# Designing a nanobody against a phage tail assembly protein

The target is a phage tail assembly protein from Selenomonadaceae, possibly just one domain of it. The site combines a helical surface, containing both hydrophobic and polar residues, with neighbouring loops.

Target sequence: MKKETVFETADGKKLHLSLNIRDMMAIERDIDCSLFAVMTDVGMGYMRSMTVKFTASVLRHAMPKGTTEEDAEKLIEEHCHAGGTLDGLNTVVLNTLFATGMFTPGKVEEAAEEK

Starting nanobody (VHH): QVQLQESGGGLVQAGGSLRLSCAASGNLSSFSFMGWYRQAPGKEREFVAGIFEEYTMYADSVKGRFTISRDNAKNTVYLQMNSLKPEDTAVYYCAAKRSLSGPLYWGQGTQVTVSS

The predicted pose of the binder on its target:
């Protein structure tokens, strides 16, 4: 099943973000880098691949068909002008990528059992 | 300042198990990322397992054998290591970030030695 995240804009709109394989291929073309390499860096605690271009590309392709590069740029600007941060927006971006299931099969378990 | 303290390392026979713990100063919910890394002598530090938000990630070499988990009430992250192999021998480090743009904080490390 398709998985999505929801992002609420500063003016109260709810954006439904999801990525399919074609979207991910388009992101890789935009950033000229594999998403596996990006997510490996993230897993290692390194954010050097999370450029503003990366953020804009994921947002563009996670939004409905016909969304332009300019639309994604305006979204970032509006988010930041309303007091948001790129860290907050990139958290949404990473959650959207993880929701595809392509980079991890599951979610963290609470430690209920001992050894 | 973030302080991380690993424990649970030791000597174990191949095929055995160990559980590593990483106790954090402060509230685990304040970290955007927490994870485990390892470094064998003469090699580069490598990623083992991590938690971003509610999602886990594993290095291919440990998938199916290691499980990362957390206990927010104890501010502790665990690494359950099963079916240990000699190549798992390394110093294991806990690491965390409070924000995506912030620094990565490291623990002091705990030695894991797997004998054949």
């Amino acid at each position: 099943m398709k998985k999505e995240t929801v992002f609420e804009t500063a003016d109260g709109k709810k954006l439904h973000l999801s990525l399919n394989i074609r979207d991910m291929m388009a992101i890789e073309r935009d950033i000229d880098c594999s998403l596996f390499a990006v997510m490996t860096d993230v897993g290692m605690g390194y954010m050097r691949s999370m450029t503003v271009k990366f953020t804009a590309s994921v947002l563009r392709h996670a939004m409905p068909k016909g969304t332009t590069e300019e639309d994604a740029e305006k979204l970032i600007e509006e988010h930041c002008h309303a007091g948001g941060t790129l860290d907050g927006l990139n958290t949404v971006v990473l959650n959207t990528l993880f929701a595809t299931g392509m980079f991890t099969p599951g979610k963290v378990e609470e430690a209920a059992e001992e050894k | 300042q973030v302080q991380l303290q690993e424990s649970g390392g030791g000597l174990v026979q191949a095929g055995g198990s160990l559980r590593l713990s990483c106790a954090a100063s402060g509230n685990l919910s304040s970290f955007s990322f927490m994870g485990w890394y390892r470094q064998a002598p003469g090699k580069e530090r490598e990623f083992v397992a991590g938690i971003f938000e509610e999602y886990t990630m594993y290095a291919d070499s440990v998938k199916g054998r290691f499980t990362i988990s957390r206990d927010n009430a104890k501010n502790t992250v665990y690494l359950q290591m099963n079916s240990l192999k000699p190549e798992d021998t390394a110093v294991y480090y806990c690491a965390a970030k409070r924000s995506l743009s912030g620094p990565l904080y490291w623990g002091q490390g705990t030695q894991v030695t797997v004998s054949s």

Numbering is sequential along each chain and follows no antibody scheme. All structures and effects here come from computational predictions, not experiments.

Initially, the binder's CDR2 lies against the target's helix around F98 and its T104–V108 loop. CDR3 reaches target M47 and D87–L94, while framework residues Y37 and F47 meet target M44. Each candidate is built on and compared with the reference, meaning the best design so far.

## F52M and L104N

Together, F52M and L104N rank far worse than the starting design. The binder's F52, in CDR2, rests against target T91, L94 and F98, whereas its L104, in CDR3, only grazes target G45. The candidate cannot be placed reliably on the target. Trading a flat ring for flexible methionine is a plausible cause, but the two mutations are not separated here.

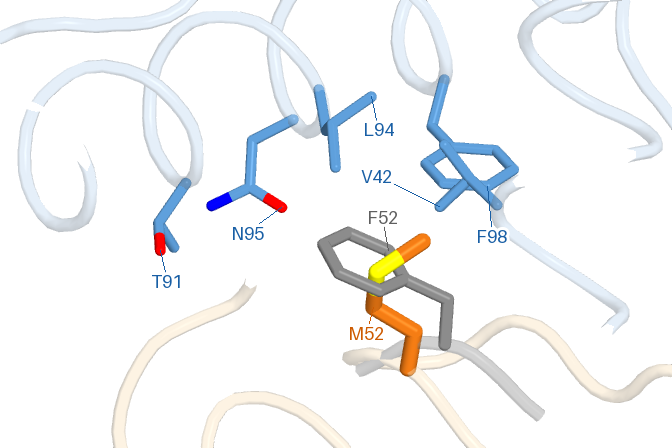
F52M near target T91, L94 and F98, with the old side chain gray, the new one orange and target residues blue. Each close-up shows one of several predicted models, with close polar atoms joined by dashes; the text follows the consensus of the predictions, so the two can differ.

## F33L, L100V and S101T

The combination of F33L, L100V and S101T ranks worse. In the reference, CDR1's F33 touches target G45. In CDR3, L100 lies against target M47, N90 and L94, and S101 hydrogen-bonds to target D87. The new binding mode is uncertain. Valine and threonine both branch beside the backbone and might constrain CDR3, though losing the ring at 33 could matter too.

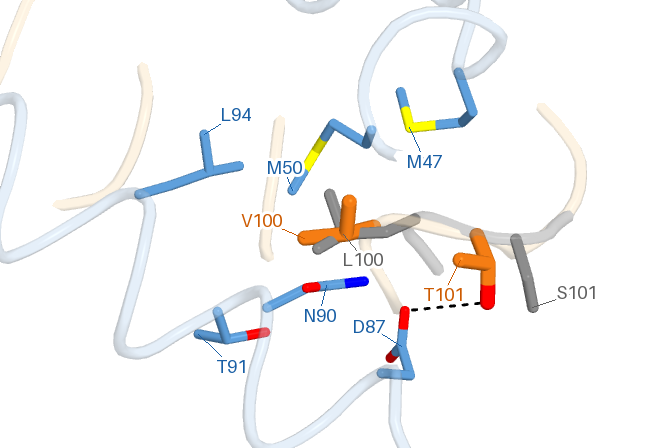
L100V and S101T beside target M47, D87, N90 and L94.

## M57L, K97R and L104Q

With M57L, K97R and L104Q, the nanobody is expected to be a stronger binder. In CDR2, L57 keeps methionine's contact with target F98 and exchanges G43 for V42. In CDR3, R97 hydrogen-bonds to the backbone of target V42, where lysine used G45. The binder's Q104 makes no lasting contact.

Elsewhere, binder T56 and L100 gain hydrogen bonds to target T104 and D87, and binder K74 forms a salt bridge with target E113. Binder F33 loses target G45, and Y37 loses its hydrogen bond to target M44. The interface seems to resettle around V42, although no single mutation can take the credit. All three enter the reference.

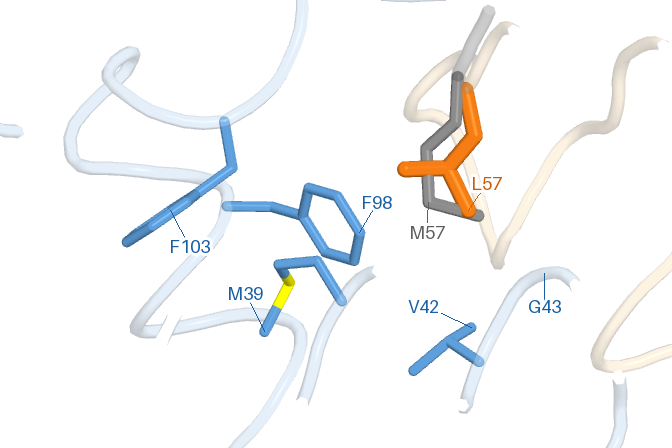
M57L near target V42, G43 and F98.

## L100H

L100H is predicted to be strongly deleterious. The binder's leucine fits among target M47, N90 and L94 while its backbone hydrogen-bonds to D87. Histidine gives no dependable model of the complex, perhaps because its rigid, bulkier ring fits this space poorly.

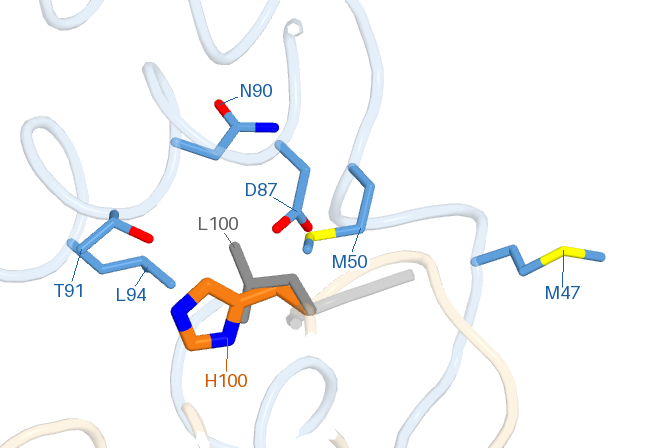
L100H among target M47, D87, N90 and L94.

## L100N

L100N ranks better and becomes the new reference. The binder's asparagine gives up packing against target N90 and L94 but keeps M47 and the backbone hydrogen bond to D87. It also packs against D87 and adds hydrogen bonds to that residue's backbone and to target T91. Asparagine is roughly leucine-shaped, so it probably fits the same space while satisfying polar groups that leucine cannot.

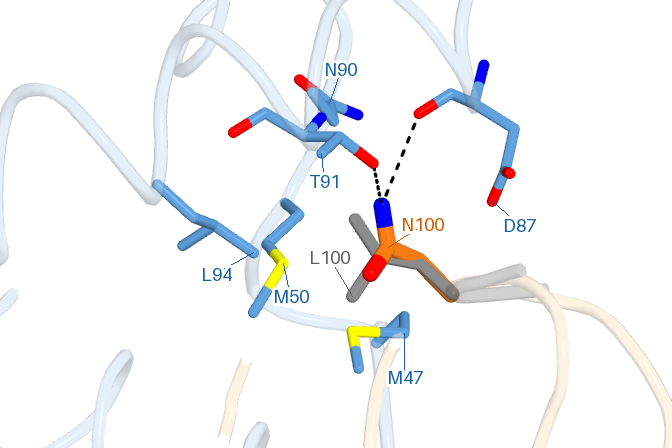
L100N beside target M47, D87 and T91.

## Y55V and S99K

A candidate carrying Y55V and S99K is expected to be a much weaker binder. CDR2's Y55 spans target N95, F98, A99, T104 and K107, while CDR3's S99 merely brushes target D87. No trustworthy pose emerges. Valine probably cannot bridge helix and loop as tyrosine does, though the added lysine may share the blame.

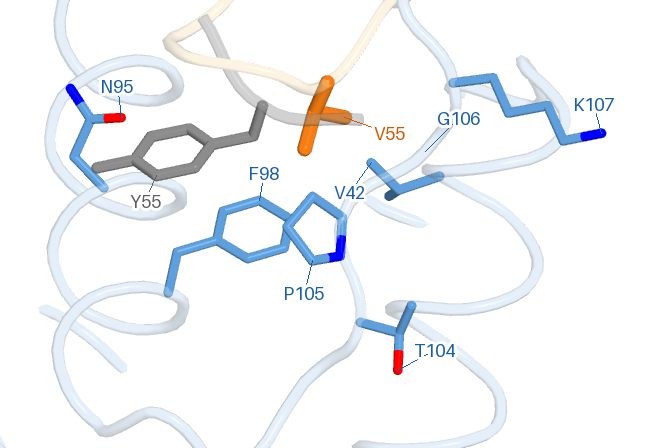
Y55V near target N95, F98, T104 and K107.

## L57M and Y58G

Pairing L57M with Y58G ranks far worse. Methionine at binder position 57 returns to target G43 and F98, leaving V42, and glycine at 58 loses tyrosine's contact with target P105. Binder F47 gains packing against target M44, but F52 loses target V42 and R70 loses a backbone hydrogen bond to target E109. The cost could come from either mutation, including through glycine loosening CDR2.

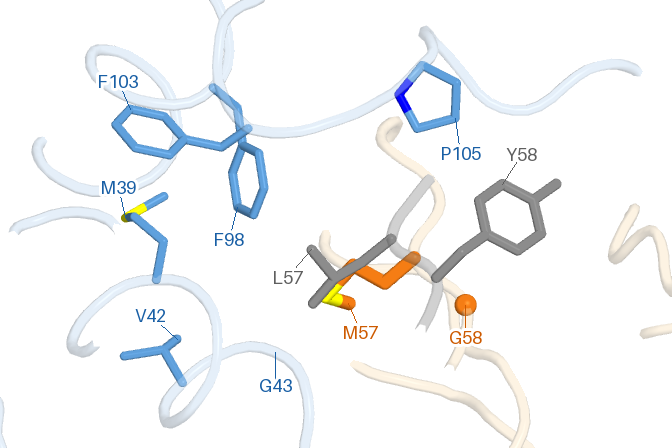
L57M and Y58G near target V42, G43, F98 and P105.

## T56A

On its own, T56A is predicted to be highly deleterious. Alanine preserves this CDR2 residue's backbone hydrogen bonds to target T104 and G106. It loses the side-chain hydrogen bonds to those same residues, along with packing against target V108. Backbone pairing alone appears insufficient to hold this loop well.

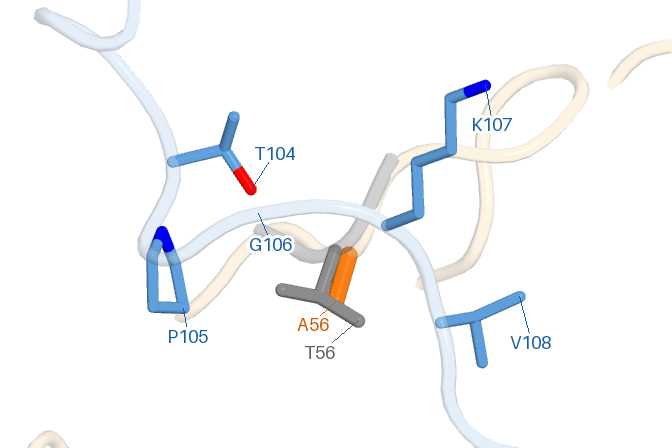
T56A along target T104, G106 and V108.

## Y55L

Y55L ranks far below the reference. The binder's tyrosine covers target N95, F98 and A99 and reaches T104 and K107, whereas leucine leaves the docking unresolved. Since this mutation comes alone, it suggests that hydrophobicity is not enough and that the position needs tyrosine's reach or broad aromatic face.

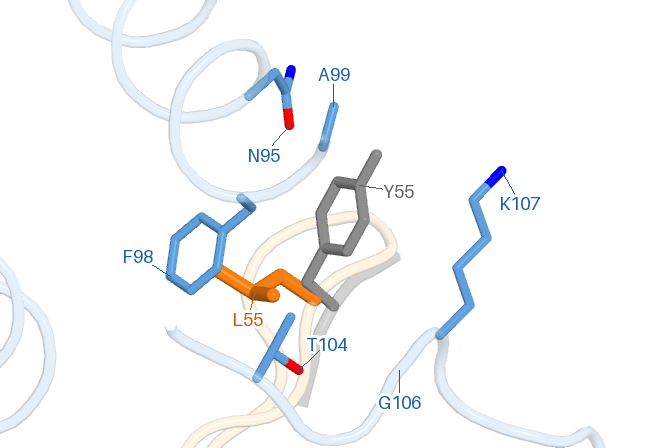
Y55L laid onto the earlier design's pose, near target N95, F98, A99 and K107.

## F52L

With F52L, the nanobody is expected to bind much more weakly. The binder's phenylalanine lies against target V42, T91, L94 and F98, and the leucine version has no convincing placement. A smaller aliphatic side chain probably underfills this largely hydrophobic patch, which would also fit the earlier candidate carrying F52M.

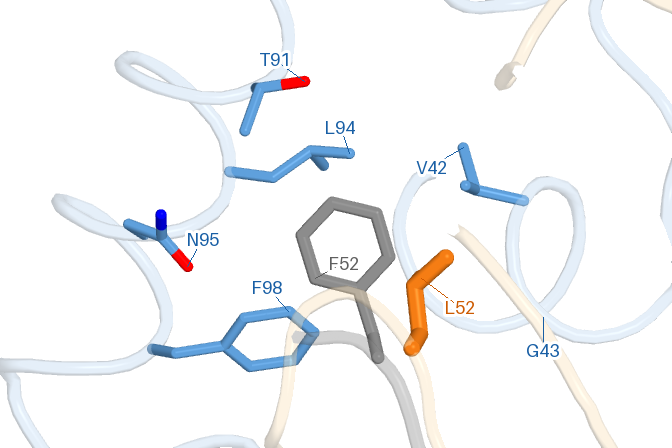
F52L beside target V42, T91, L94 and F98.

## L57F

The prediction for L57F is strongly deleterious. The binder's leucine sits against target V42 and F98, and phenylalanine yields no reliable complex. Leucine and methionine can both be accommodated here, so the ring may simply be too wide or rigid.

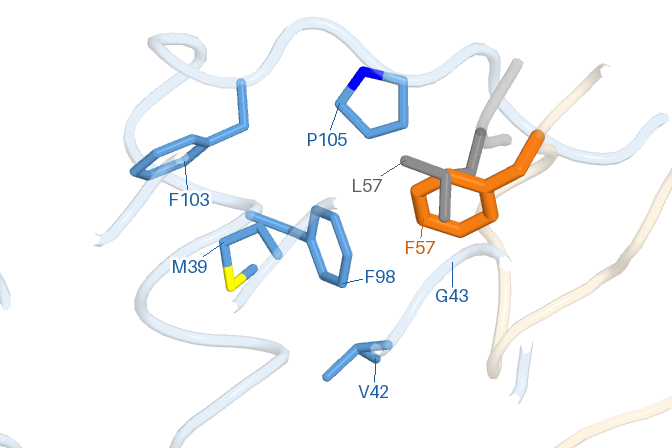
L57F near target V42 and F98.

## R97K

Reverting to lysine with R97K ranks far worse. The binder's arginine hydrogen-bonds to the backbone of target V42, and without it the pose becomes uncertain. Lysine keeps the charge, so arginine's longer reach or guanidinium geometry probably matters. The starting design does dock with lysine, so the requirement may depend on the mutations made since.

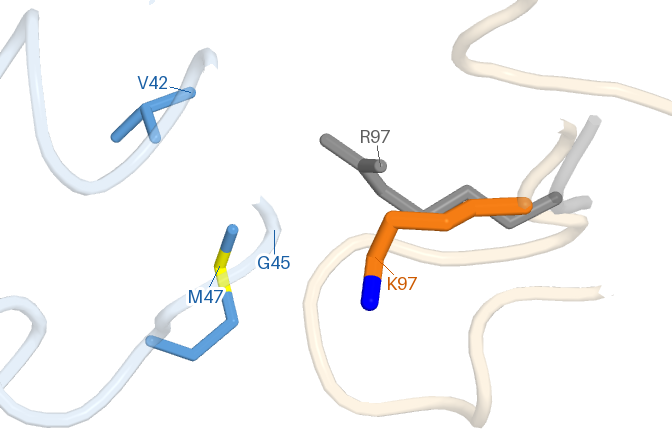
R97K near target V42 and G45.

## S32L and R98Y

S32L with R98Y is predicted to be beneficial, and both are carried forward. In CDR1, leucine reaches target T91, where serine had no persistent contact. Binder position 98, in CDR3, makes none as either arginine or tyrosine. Binder F47 also gains packing against target M44, while Y55 loses target T104. The added hydrophobic contact at 32 may help, but an indirect contribution from R98Y cannot be excluded.

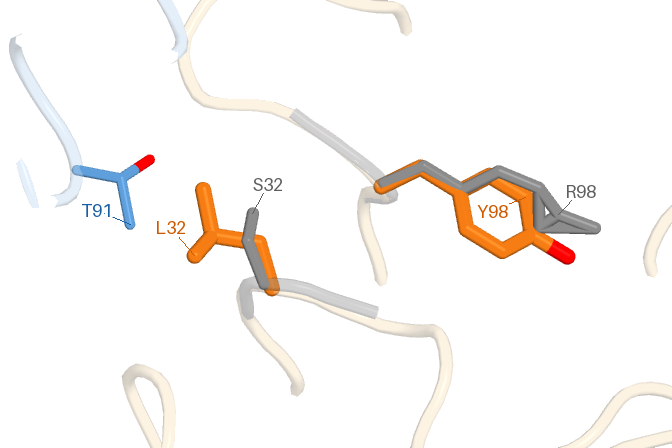
S32L and R98Y, shown with target T91.

## F52G and N100G

The double mutation F52G and N100G is expected to give a far weaker binder. It removes the binder's ring from target T91, L94 and F98, and its amide from target D87 and T91. The candidate has no credible pose. Either loss could be responsible, as could the flexibility that glycine adds to both loops.

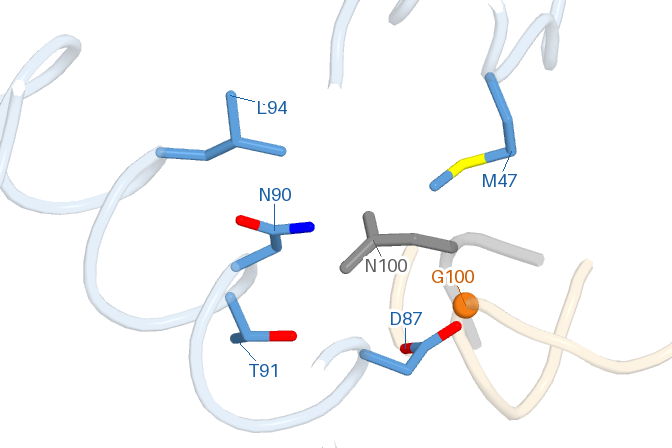
N100G laid onto the earlier design's pose, near target M47, D87 and T91.

## L28I

L28I ranks better, so the reference takes it on. Neither leucine nor isoleucine at this CDR1 position touches the target consistently, and the contacts do not explain the gain. An effect on the loop's own shape is possible.

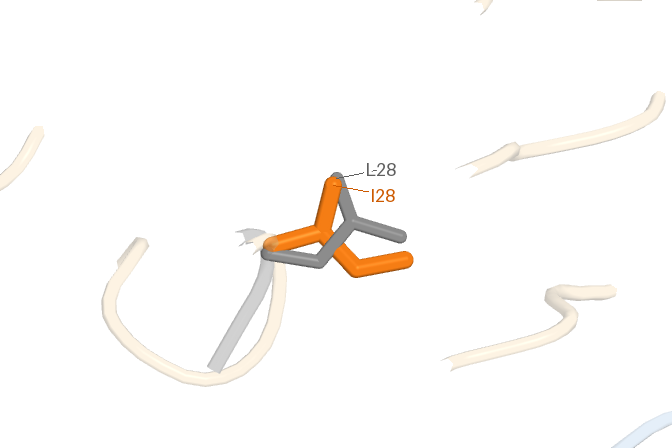
L28I, with no target residue close enough to be drawn.

## N100G and P103N

Combining N100G with P103N is predicted to be severely deleterious. The binder's N100 touches target M47 and hydrogen-bonds to D87 and T91, while its P103 has no regular target contact. The resulting pose is unreliable. Losing the amide is a likely factor, but replacing proline may also loosen CDR3, and N100G is never tested alone.

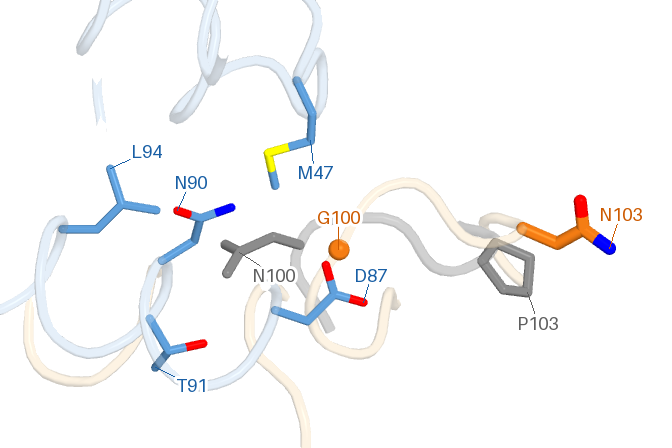
N100G and P103N, shown with target M47, D87 and T91.

## T56S

T56S ranks worse than the reference. Like alanine, the binder's serine keeps only the backbone hydrogen bonds to target T104 and G106, losing the side-chain bonds and V108 packing. Binder L57 also loses target V42. Since serine still has a hydroxyl, threonine's methyl group may both provide packing and aim that hydroxyl at the loop.

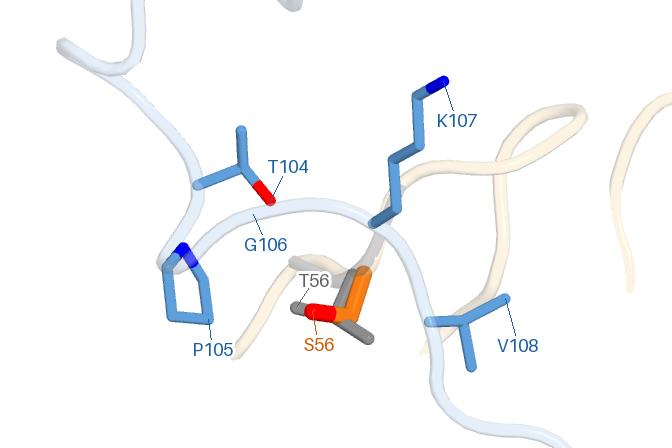
T56S along target T104, G106 and V108.

## R97H

With R97H, the candidate is expected to be a much weaker binder. Histidine only skims target G45 and loses arginine's hydrogen bond to the V42 backbone. Binder Y37 gains packing against target M44, but L57 loses target V42 and S101 loses target M47. As with lysine, the replacement seems unable to match arginine's reach.

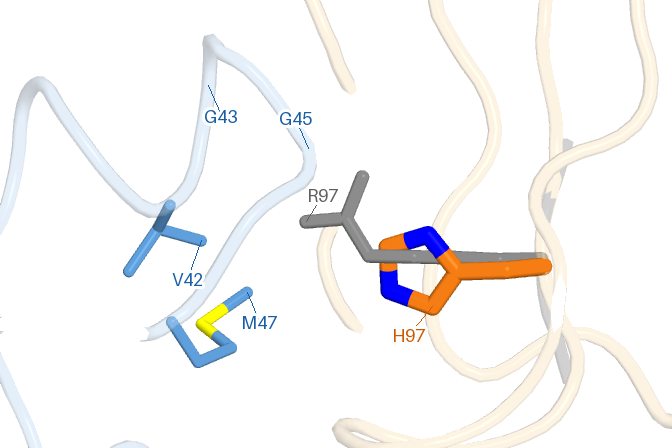
R97H near target V42, G45 and M47.

## What this target wants from a binder

The best design carries L28I, S32L, M57L, K97R, R98Y, L100N and L104Q. It ranks far better than the start and has a confidently predicted interface.

Final sequence: QVQLQESGGGLVQAGGSLRLSCAASGNISSFLFMGWYRQAPGKEREFVAGIFEEYTLYADSVKGRFTISRDNAKNTVYLQMNSLKPEDTAVYYCAARYSNSGPQYWGQGTQVTVSS

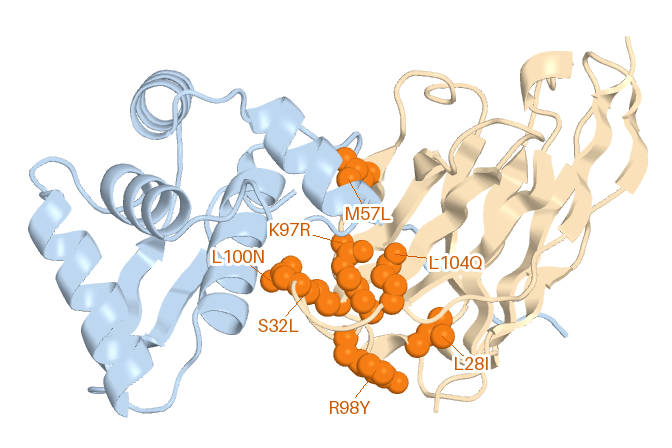
The final complex, with the target pale blue, the binder pale orange and side chains that differ from the start as orange spheres.

In CDR2, the predictions favor aromatic side chains on the target's helical surface: F52 against V42, T91, L94 and F98, and Y55 against F98, A99 and K107. They favor threonine at binder position 56, which hydrogen-bonds to target T104 and G106 and packs against V108, and a medium-sized aliphatic residue, leucine, at 57 beside target V42. Binder E54's salt bridge to target K107 and framework R70's contacts with target V108, E109 and A111 also hold the loop, though neither is tested by mutation.

In CDR3, the predictions favor polar groups with suitable geometry: R97 reaching the backbone of target V42, and a compact amide, N100, bonding to target D87 and T91 with S101 alongside. Support for binder L32 and Y58 is less direct, since each changes only with another mutation.

The predictions argue against shrinking binder positions 52, 55 or 56, putting a ring at 57 or 100, and replacing R97. Even conservative swaps such as T56S and R97K are expected to weaken binding.